Side-chain swaps in a minibinder for a Lar family protein

Our target is a Lar family restriction alleviation protein from Xanthobacter, or possibly one domain of it: MTDLLPCPFCGSPAQRCDVPADIEDENAGASYIECSRCSACTALHFDRKENLERSWNDRAAIIWCAHVRGPDDVVACADYDAAVKLCDEINAVAKSVAHLDVMCIAYPAVWPGSAQSHAADLARDNGYRKAVVTNTREKTDEQ

We start from this 64-residue helical minibinder: SPPSKMTEWFIEILEEGLDNGEIGDDNESLRIIYNFLKRLKNRAGPDERERIDRIMERVERRLR

In silico complex, binder last:
């Protein structure tokens, strides 16, 4: 039995629901997972229920960030490893300036916003974006 | 795009620390700060980049 991750929308616990098979209802025998607080749920599953918990837990688009306490900011990252690396860099600087009566600590976290806002924040890395685009034979053009 | 809270926060802290002498001449610390500013500049807007460039120049002069 796989533990259910918290709801991706509100963070509340999730639960499995099983509709009895012996009732007169179009959903009889279905199973699904739902958030205990908000409207989030999986589709109804009438068979292949061994995949149900995994379908709720499979956050294939888990969207990572560095959460930076102090300024209370989040910085979008492409994946978990990128989030860890960025957090290590931020924490190293924070340690270097700790004597300035500042408190800053960064750790990997799930992006709290939409996928669109994550992509927009990720695009701020002009160095990465320019390198990826210009590697396709772009020559220097004065700019 | 709007200024990053982290970017502005570090710019202000680093400017103040350089101005008041609390960021000293320790080469290891200065190199960590310089490398972080290079990364920060990659995601900064034009006004932030200009401020970051000025801080990087001050740090670079102390790296010896």
């Amino acid at each position: 039995m796989t533990d259910l991750l918290p709801c991706p929308f509100c963070g509340s616990p999730a639960q499995r629901c099983d509709v009895p098979a012996d009732i007169e209802d179009e959903n009889a025998g279905a199973s699904y997972i739902e958030c205990s607080r908000c409207s989030a749920c999986t589709a109804l599953h009438f068979d292949r229920k061994e995949n149900l918990e995994r379908s709720w837990n499979d956050r294939a688009a888990i969207i990572w960030c560095a959460h930076v306490r102090g300024p209370d900011d989040v910085v979008a990252c492409a994946d978990y490893d990128a989030a860890v690396k960025l957090c290590d860099e931020i924490n190293a600087v924070a340690k270097s300036v700790a004597h300035l009566d500042v408190m800053c600590i960064a750790y990997p976290a799930v992006w709290p916003g939409s996928a669109q806002s994550h992509a927009a924040d990720l695009a701020r890395d002009n160095g990465y974006r320019k390198a990826v685009v210009t590697n396709t034979r772009e020559k220097t053009d004065e700019q | 795009s709007p200024p990053s809270k982290m970017t502005e926060w570090f710019i202000e802290i680093l400017e103040e620390g350089l101005d008041n002498g609390e960021i000293g001449d320790d080469n290891e610390s200065l190199r960590i700060i310089y490398n972080f500013l290079k990364r920060l500049k990659n995601r900064a807007g034009p006004d932030e980049r200009e401020r970051i460039d000025r801080i990087m120049e001050r740090v670079e002069r102390r790296l010896r």

Now the site. At its center is a largely nonpolar surface formed by the target's V68, P71, V75, I90, V93, V102 and C104. Around it lie the acidic D73, E89 and D121, along with H99, L100 and R124. The binder meets this surface with its N-terminus, its first two helices and the loop between them. Every residue we meet numbered above 64 belongs to the target, and the rest to the binder.

All the structures and outcomes here are computed predictions, untested in the laboratory. Each step makes a few swaps in the best design so far, which we call the reference.

Step 1. We begin with L14R and I23E. L14, in the first helix, grazes the target's V97, and I23, in the following loop, rests against L100. The result is a large predicted loss, and the variant has no reliable placement on the target. Both swaps put a charge where a nonpolar side chain met a nonpolar partner, which may be the cost. We keep the starting design.

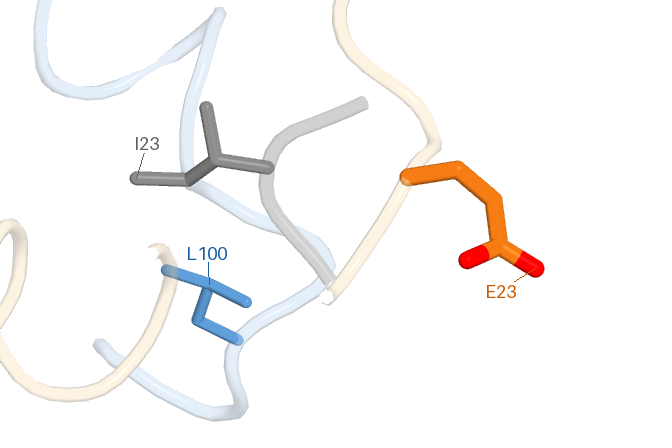
I23E near the target's L100, with the designs superimposed, the old side chain gray, the new one orange and target residues blue. The close-ups each come from a single predicted structure, whose polar contacts are dashed; the text counts only contacts that most of the models share.

Step 2. Next come F10Y, I13R, E22Q and A44N. F10 lies against I90, V93 and C104, and I13 against V102. E22 touches L100 and hydrogen-bonds to H99 through backbone, while A44 has no regular partner. This variant scores far below the reference, and its position is uncertain. A hydroxyl and a charge on the helix's nonpolar face are plausible causes, though we cannot separate the swaps.

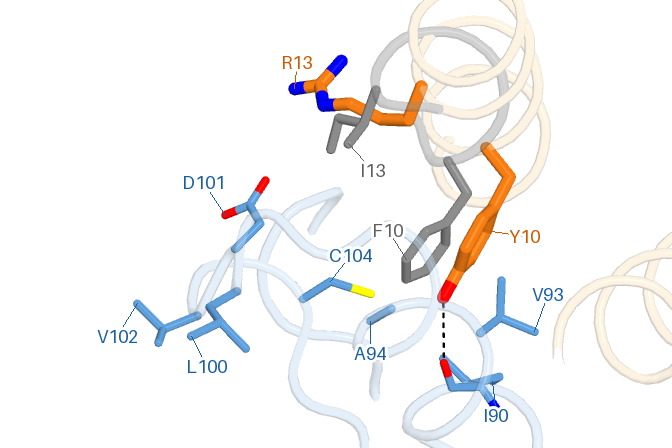
F10Y and I13R near the target's I90, V93, V102 and C104.

Step 3. Now take F10W with N42K. F10 sits on I90, V93 and C104, while N42, in the second helix, only skims R124, D125 and N126. The pair is predicted to bind better and becomes the reference. W10 keeps V93 and C104, gives up I90 and reaches A94 and V97; K42 remains peripheral. The larger ring probably covers this nonpolar patch more fully, although the lysine may contribute.

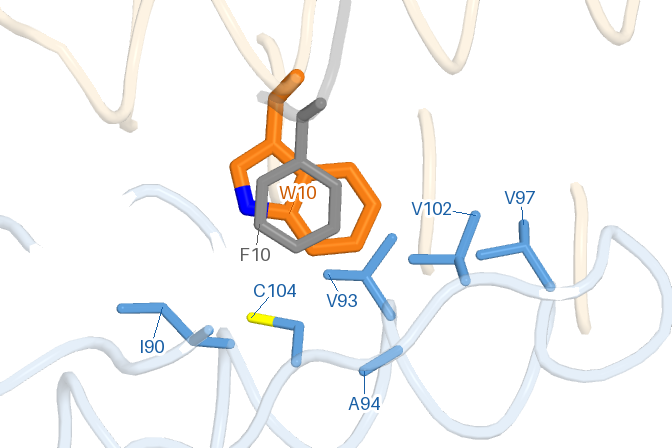
F10W among the target's I90, V93, A94, V97 and C104.

Step 4. Here we combine P2S and W10R. P2 makes a backbone hydrogen bond to R124, and W10 covers V93, A94, V97 and C104. The variant falls far below the reference, with no dependable binding arrangement. Arginine's charge is likely hard to bury in that patch, and losing proline may also loosen the N-terminus.

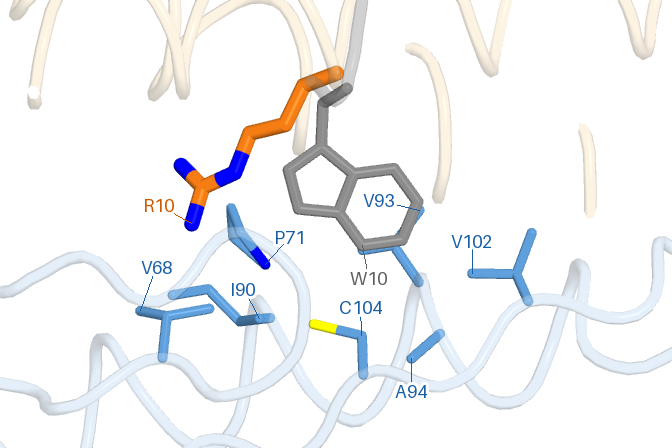
W10R near the target's V93, A94 and C104, with the designs superimposed.

Step 5. The swaps are L14I, E22F, S29E and F36A. L14 and S29 lightly touch V97 and S96, respectively, and E22 meets H99 and L100. F36, in the second helix, presses on I90 and V93. We get a large predicted loss and no trustworthy complex. Cutting F36 back to a methyl group could leave a hole in the nonpolar center, but it is only one suspect.

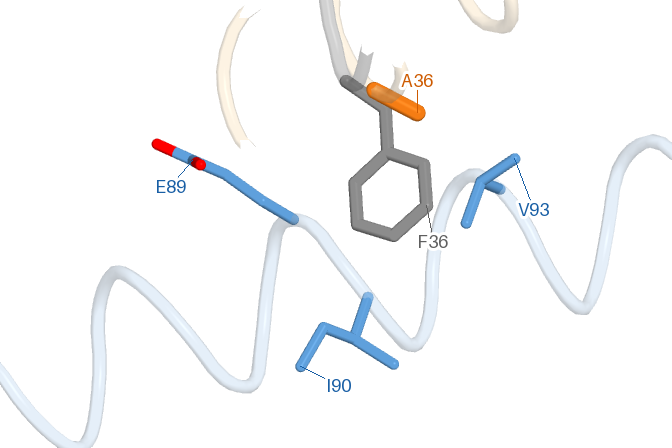
F36A beside the target's E89, I90 and V93, with the designs superimposed.

Step 6. Consider K5R and T7A, early in the first helix. K5 lies against D73 and shares a backbone hydrogen bond with it; T7 has no lasting target contact. The design is predicted to bind much worse. R5 bonds to the backbone of D72 in place of the D73 contacts, and F36 loses I90. The binder may have shifted, but the contacts do not tell us which swap is responsible.

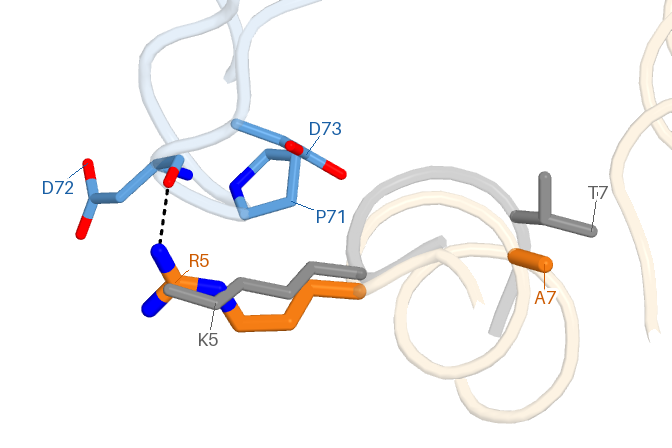
K5R and T7A, with the target's P71, D72 and D73.

Step 7. We turn to the second helix with I32A and F36I. I32 rests on A92 and V93, and F36 on I90 and V93. Together they bring a large predicted loss, leaving the binder's placement in doubt. Both side chains shrink, so this helix probably no longer fits snugly around V93.

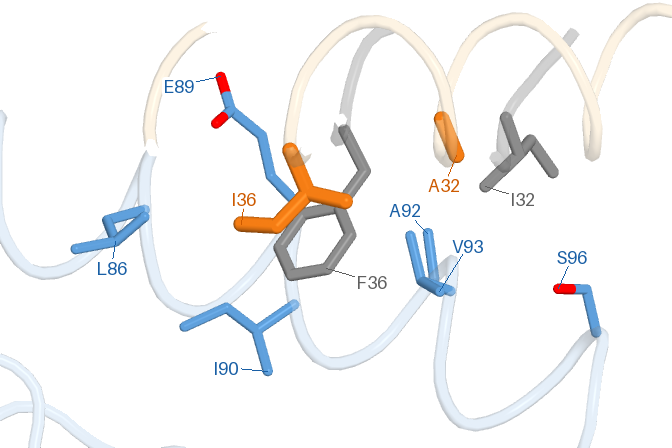
I32A and F36I facing the target's I90, A92 and V93.

Step 8. Next we pair W9F with G45S. W9, in the first helix, touches G70, P71, V102 and C104, and G45, in a loop, brushes Y128. The variant scores level with the reference, which stays. F9 holds P71, V102 and C104 but not G70; M6 loses P71, and S45 finds no regular partner. A smaller aromatic ring seems to do most of the same work.

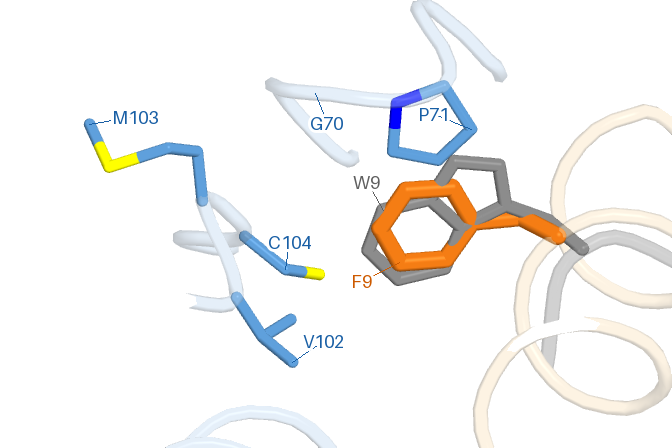
W9F beside the target's G70, P71, V102 and C104.

Step 9. Now we try S1Q, K5R, M6L and R49A. S1 hydrogen-bonds to R124, K5 meets D73, and R49, in the third helix, grazes V132. M6 nestles among V68, P71, D73, V75 and I90. This set scores far below the reference. Q1 touches R124 without the hydrogen bond, R5 adds a bond to P71's backbone, and A49 is out of contact. L6 retains only V68 and a backbone bond to D73. The interface thins, but that alone may not explain so large a drop.

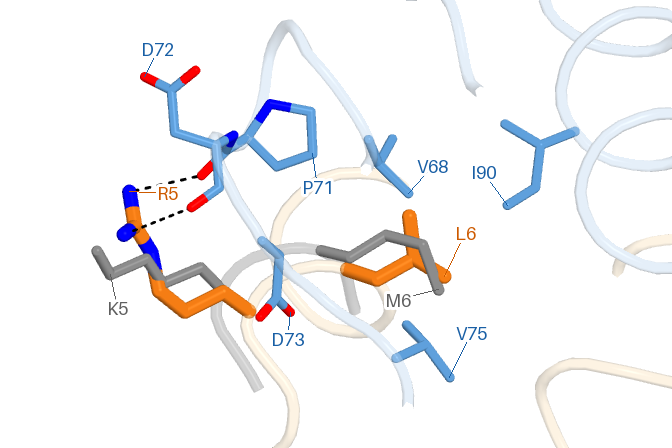
M6L and K5R near the target's V68, P71, D73, V75 and I90.

Step 10. Take F36Y and A44P. F36 lies on I90 and V93, and A44, just past the second helix, skims Y128. The predicted loss is large. Y36 keeps both partners and adds E89, yet P44 loses touch, and the hydrogen bonds from P2 to R124 and S4 to D73 disappear. The added hydroxyl or the rigid proline may unsettle the fit, with effects reaching the N-terminus.

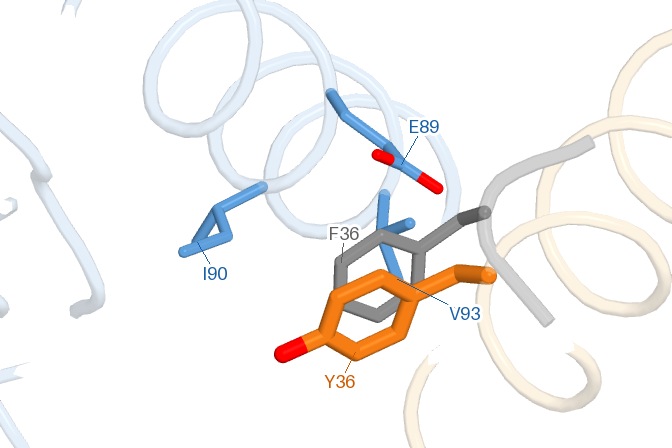
F36Y against the target's E89, I90 and V93.

Step 11. We return to W9F, this time with E50L. W9 spans G70, P71, V102 and C104, while E50, in the third helix, has no steady partner. Predicted binding is essentially unchanged, so we keep the reference. F9 again lets go of G70 only, W10 picks up V102, and L50 stays clear. The G70 contact looks dispensable.

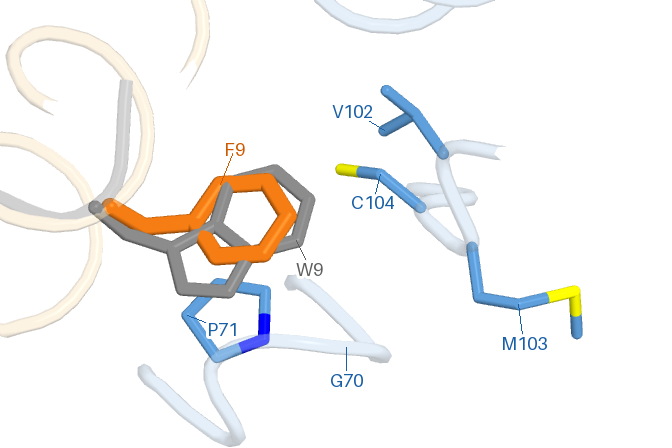
W9F with the target's G70, P71, V102 and C104.

Step 12. Here the swaps cluster together: S4E, K5Y, M6N and W9M. S4 and K5 both bond to D73, M6 reaches V68, V75 and I90, and W9 covers P71, V102 and C104. The design is predicted to bind far worse, and no convincing complex emerges. An acid beside D73, a polar amide in a nonpolar hollow and the loss of a ring could each contribute.

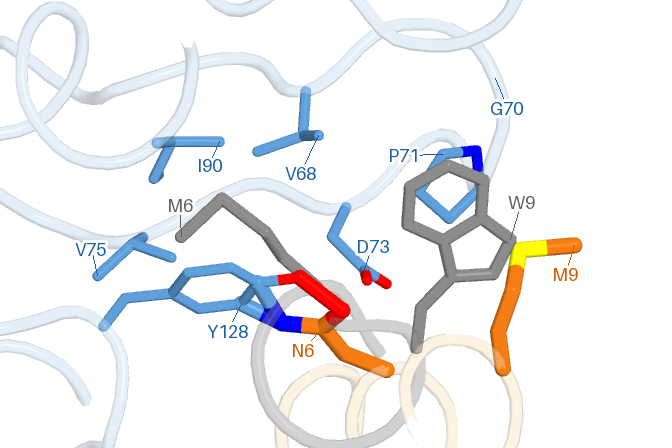
M6N and W9M near the target's V68, P71, D73, V75 and I90.

Step 13. Now come S1Q, G24K, D25V and I32L. S1 hydrogen-bonds to R124, the loop residues G24 and D25 make no lasting contact, and I32 rests on A92 and V93. This is a predicted gain, and we carry all four swaps forward. Q1 keeps the bond, K24 and V25 brush H99, and V25 also grazes S96. L32 touches its partners only lightly, and I23 leaves L100, but F36 now lies against E89 and forms a backbone hydrogen bond with it. The second helix may sit better, though no single swap can take the credit.

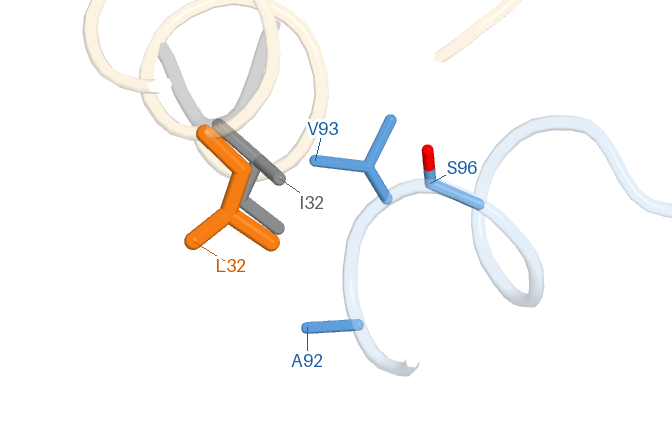
I32L next to the target's A92, V93 and S96.

Step 14. We try K5E, I33Q, R39F and K42H. K5 bonds to D72's backbone and meets D73; I33 grazes V93, S96 and V97. R39 touches L86 and forms a salt bridge with E89, and K42 skims R124, D125 and N126. The variant scores below the reference. E5 keeps D73 but loses D72, Q33 bonds to S96, and H42 stays marginal. F39 lies against V75, L86 and D125, and R43 adds a backbone bond to R124, but the E89 salt bridge and F36's contacts with E89 are gone. The new contacts probably cannot repay the loss of positive charge beside these acids.

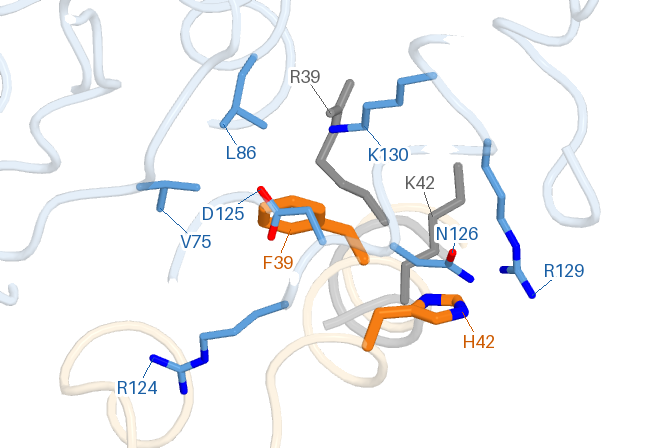
R39F and K42H near the target's V75, L86, R124, D125 and N126.

Step 15. Next are K5L, N35V, R39V and R43N. K5 meets D72 and D73, and N35 grazes E89. R39 pairs with E89, and R43 with D121 and D125, despite sitting close to the positive R124. We see a large predicted loss, with the binder's position unresolved. Stripping these positive charges likely removes much of the attraction to the target's acidic rim.

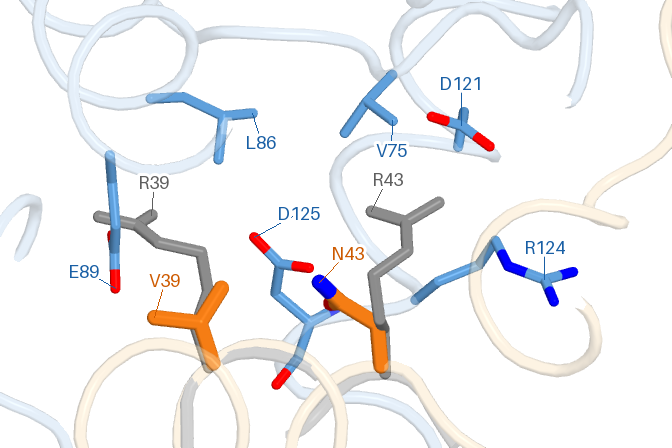
R39V and R43N near the target's E89, D121 and D125, with the designs superimposed.

Step 16. Consider K5R with S29E. K5 engages D72 and D73, and S29, in the second helix, just reaches S96. The design scores about even with the reference and is not adopted. R5 preserves the lysine's contacts, E29 settles against S96, and K24 gains a backbone bond to H99. Arginine seems an adequate substitute here, so the loss in step 6 may reflect T7A or the earlier background.

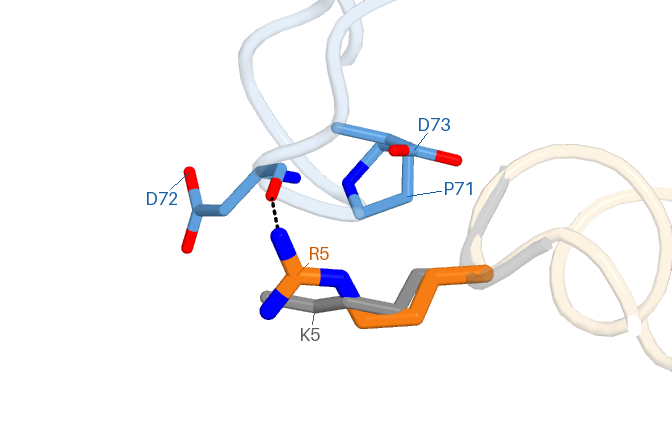
K5R beside the target's P71, D72 and D73.

Step 17. Now we put K5R and W9F together. K5 holds D72 and D73, while W9 lies over G70, P71, V102 and C104. There is no clear predicted gain or loss, and the reference stands. R5 keeps the same contacts, and F9 gives up only G70. Retaining a positive charge and an aromatic ring appears sufficient.

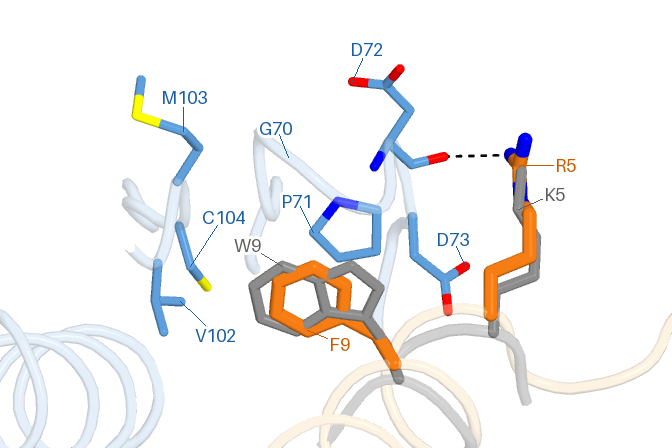
K5R and W9F near the target's P71, D72, D73, V102 and C104.

Step 18. The swaps here are M6L and N20K, both in the first helix. M6 touches V68, P71, D73, V75 and I90; N20 has no regular partner. This variant is predicted to bind about as well as the reference, which we retain. L6 keeps only V68 and D73, K20 stays clear, and K5 loses its bond to D72. A shorter nonpolar side chain seems tolerable, so M6L alone is an unlikely explanation for step 9.

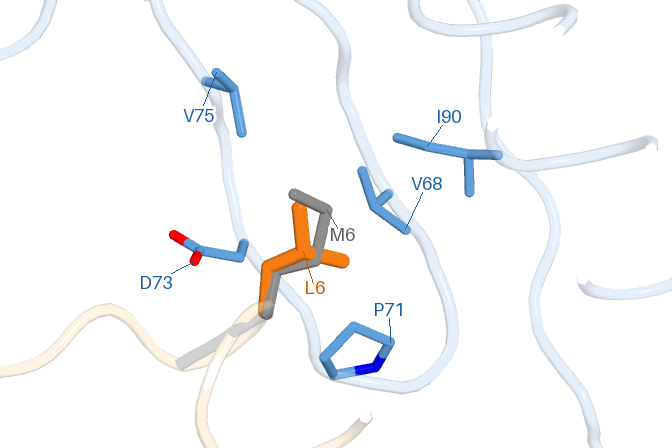
M6L among the target's V68, P71, D73, V75 and I90.

Step 19. We combine Q1T, P2L, I33K and G45A. Q1 and P2 both hydrogen-bond to R124, I33 grazes V93, S96 and V97, and G45 brushes Y128. The result scores far below the reference, and the binder sits differently. T1 and L2 now skim L100, A45 has no partner, and K33 forms a salt bridge with D73 and bonds to the backbones of P71 and D72. Losing the R124 bonds and placing a charge beside the nonpolar patch may both disfavor the original arrangement.

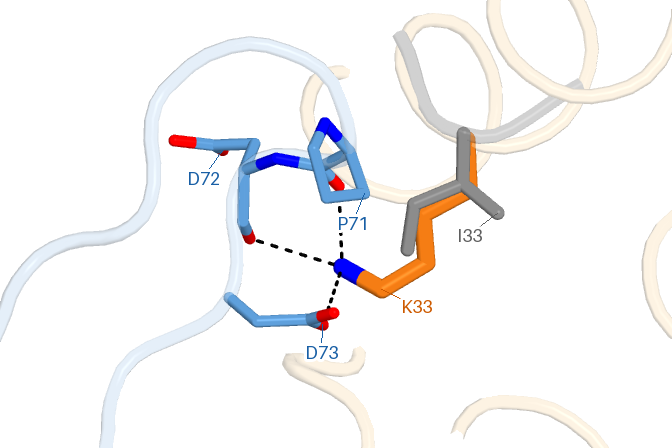
I33K with the target's P71, D72 and D73, the two designs superimposed.

The best design overall is the one from step 13, carrying S1Q, F10W, G24K, D25V, I32L and N42K. It is predicted to bind better than the start, with a confidently modelled interface, and its sequence is: QPPSKMTEWWIEILEEGLDNGEIKVDNESLRLIYNFLKRLKKRAGPDERERIDRIMERVERRLR

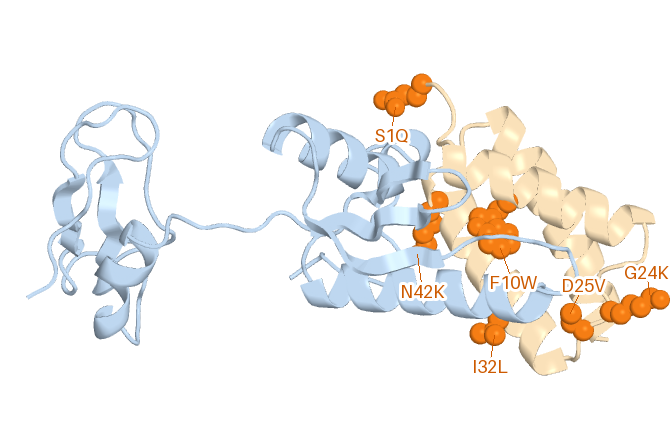
The final complex, with the target pale blue, the binder pale orange and side chains that differ from the start as orange spheres.

So what does this target want? The predictions favor a nonpolar center, with binder position 10 offering tryptophan to V93, A94, V97 and C104, and position 36 offering phenylalanine to I90 and V93. Position 9 accepts tryptophan or phenylalanine over P71, V102 and C104. Position 6 takes methionine or, in the final background, leucine, and I13 covers V102.

Around that center, they favor positive side chains facing the target's acids: lysine, or in the final background arginine, at position 5 by D72 and D73, R39 for E89, and R43 for D121 and D125. The best design also keeps the hydrogen bonds from Q1 and P2 to R124.

The predictions argue against charged or polar groups on the nonpolar face, shrinking F36, and stripping away the positive rim. Because the swaps always came in groups, these preferences are inferences about each position, and whether any of the designs really binds remains unknown.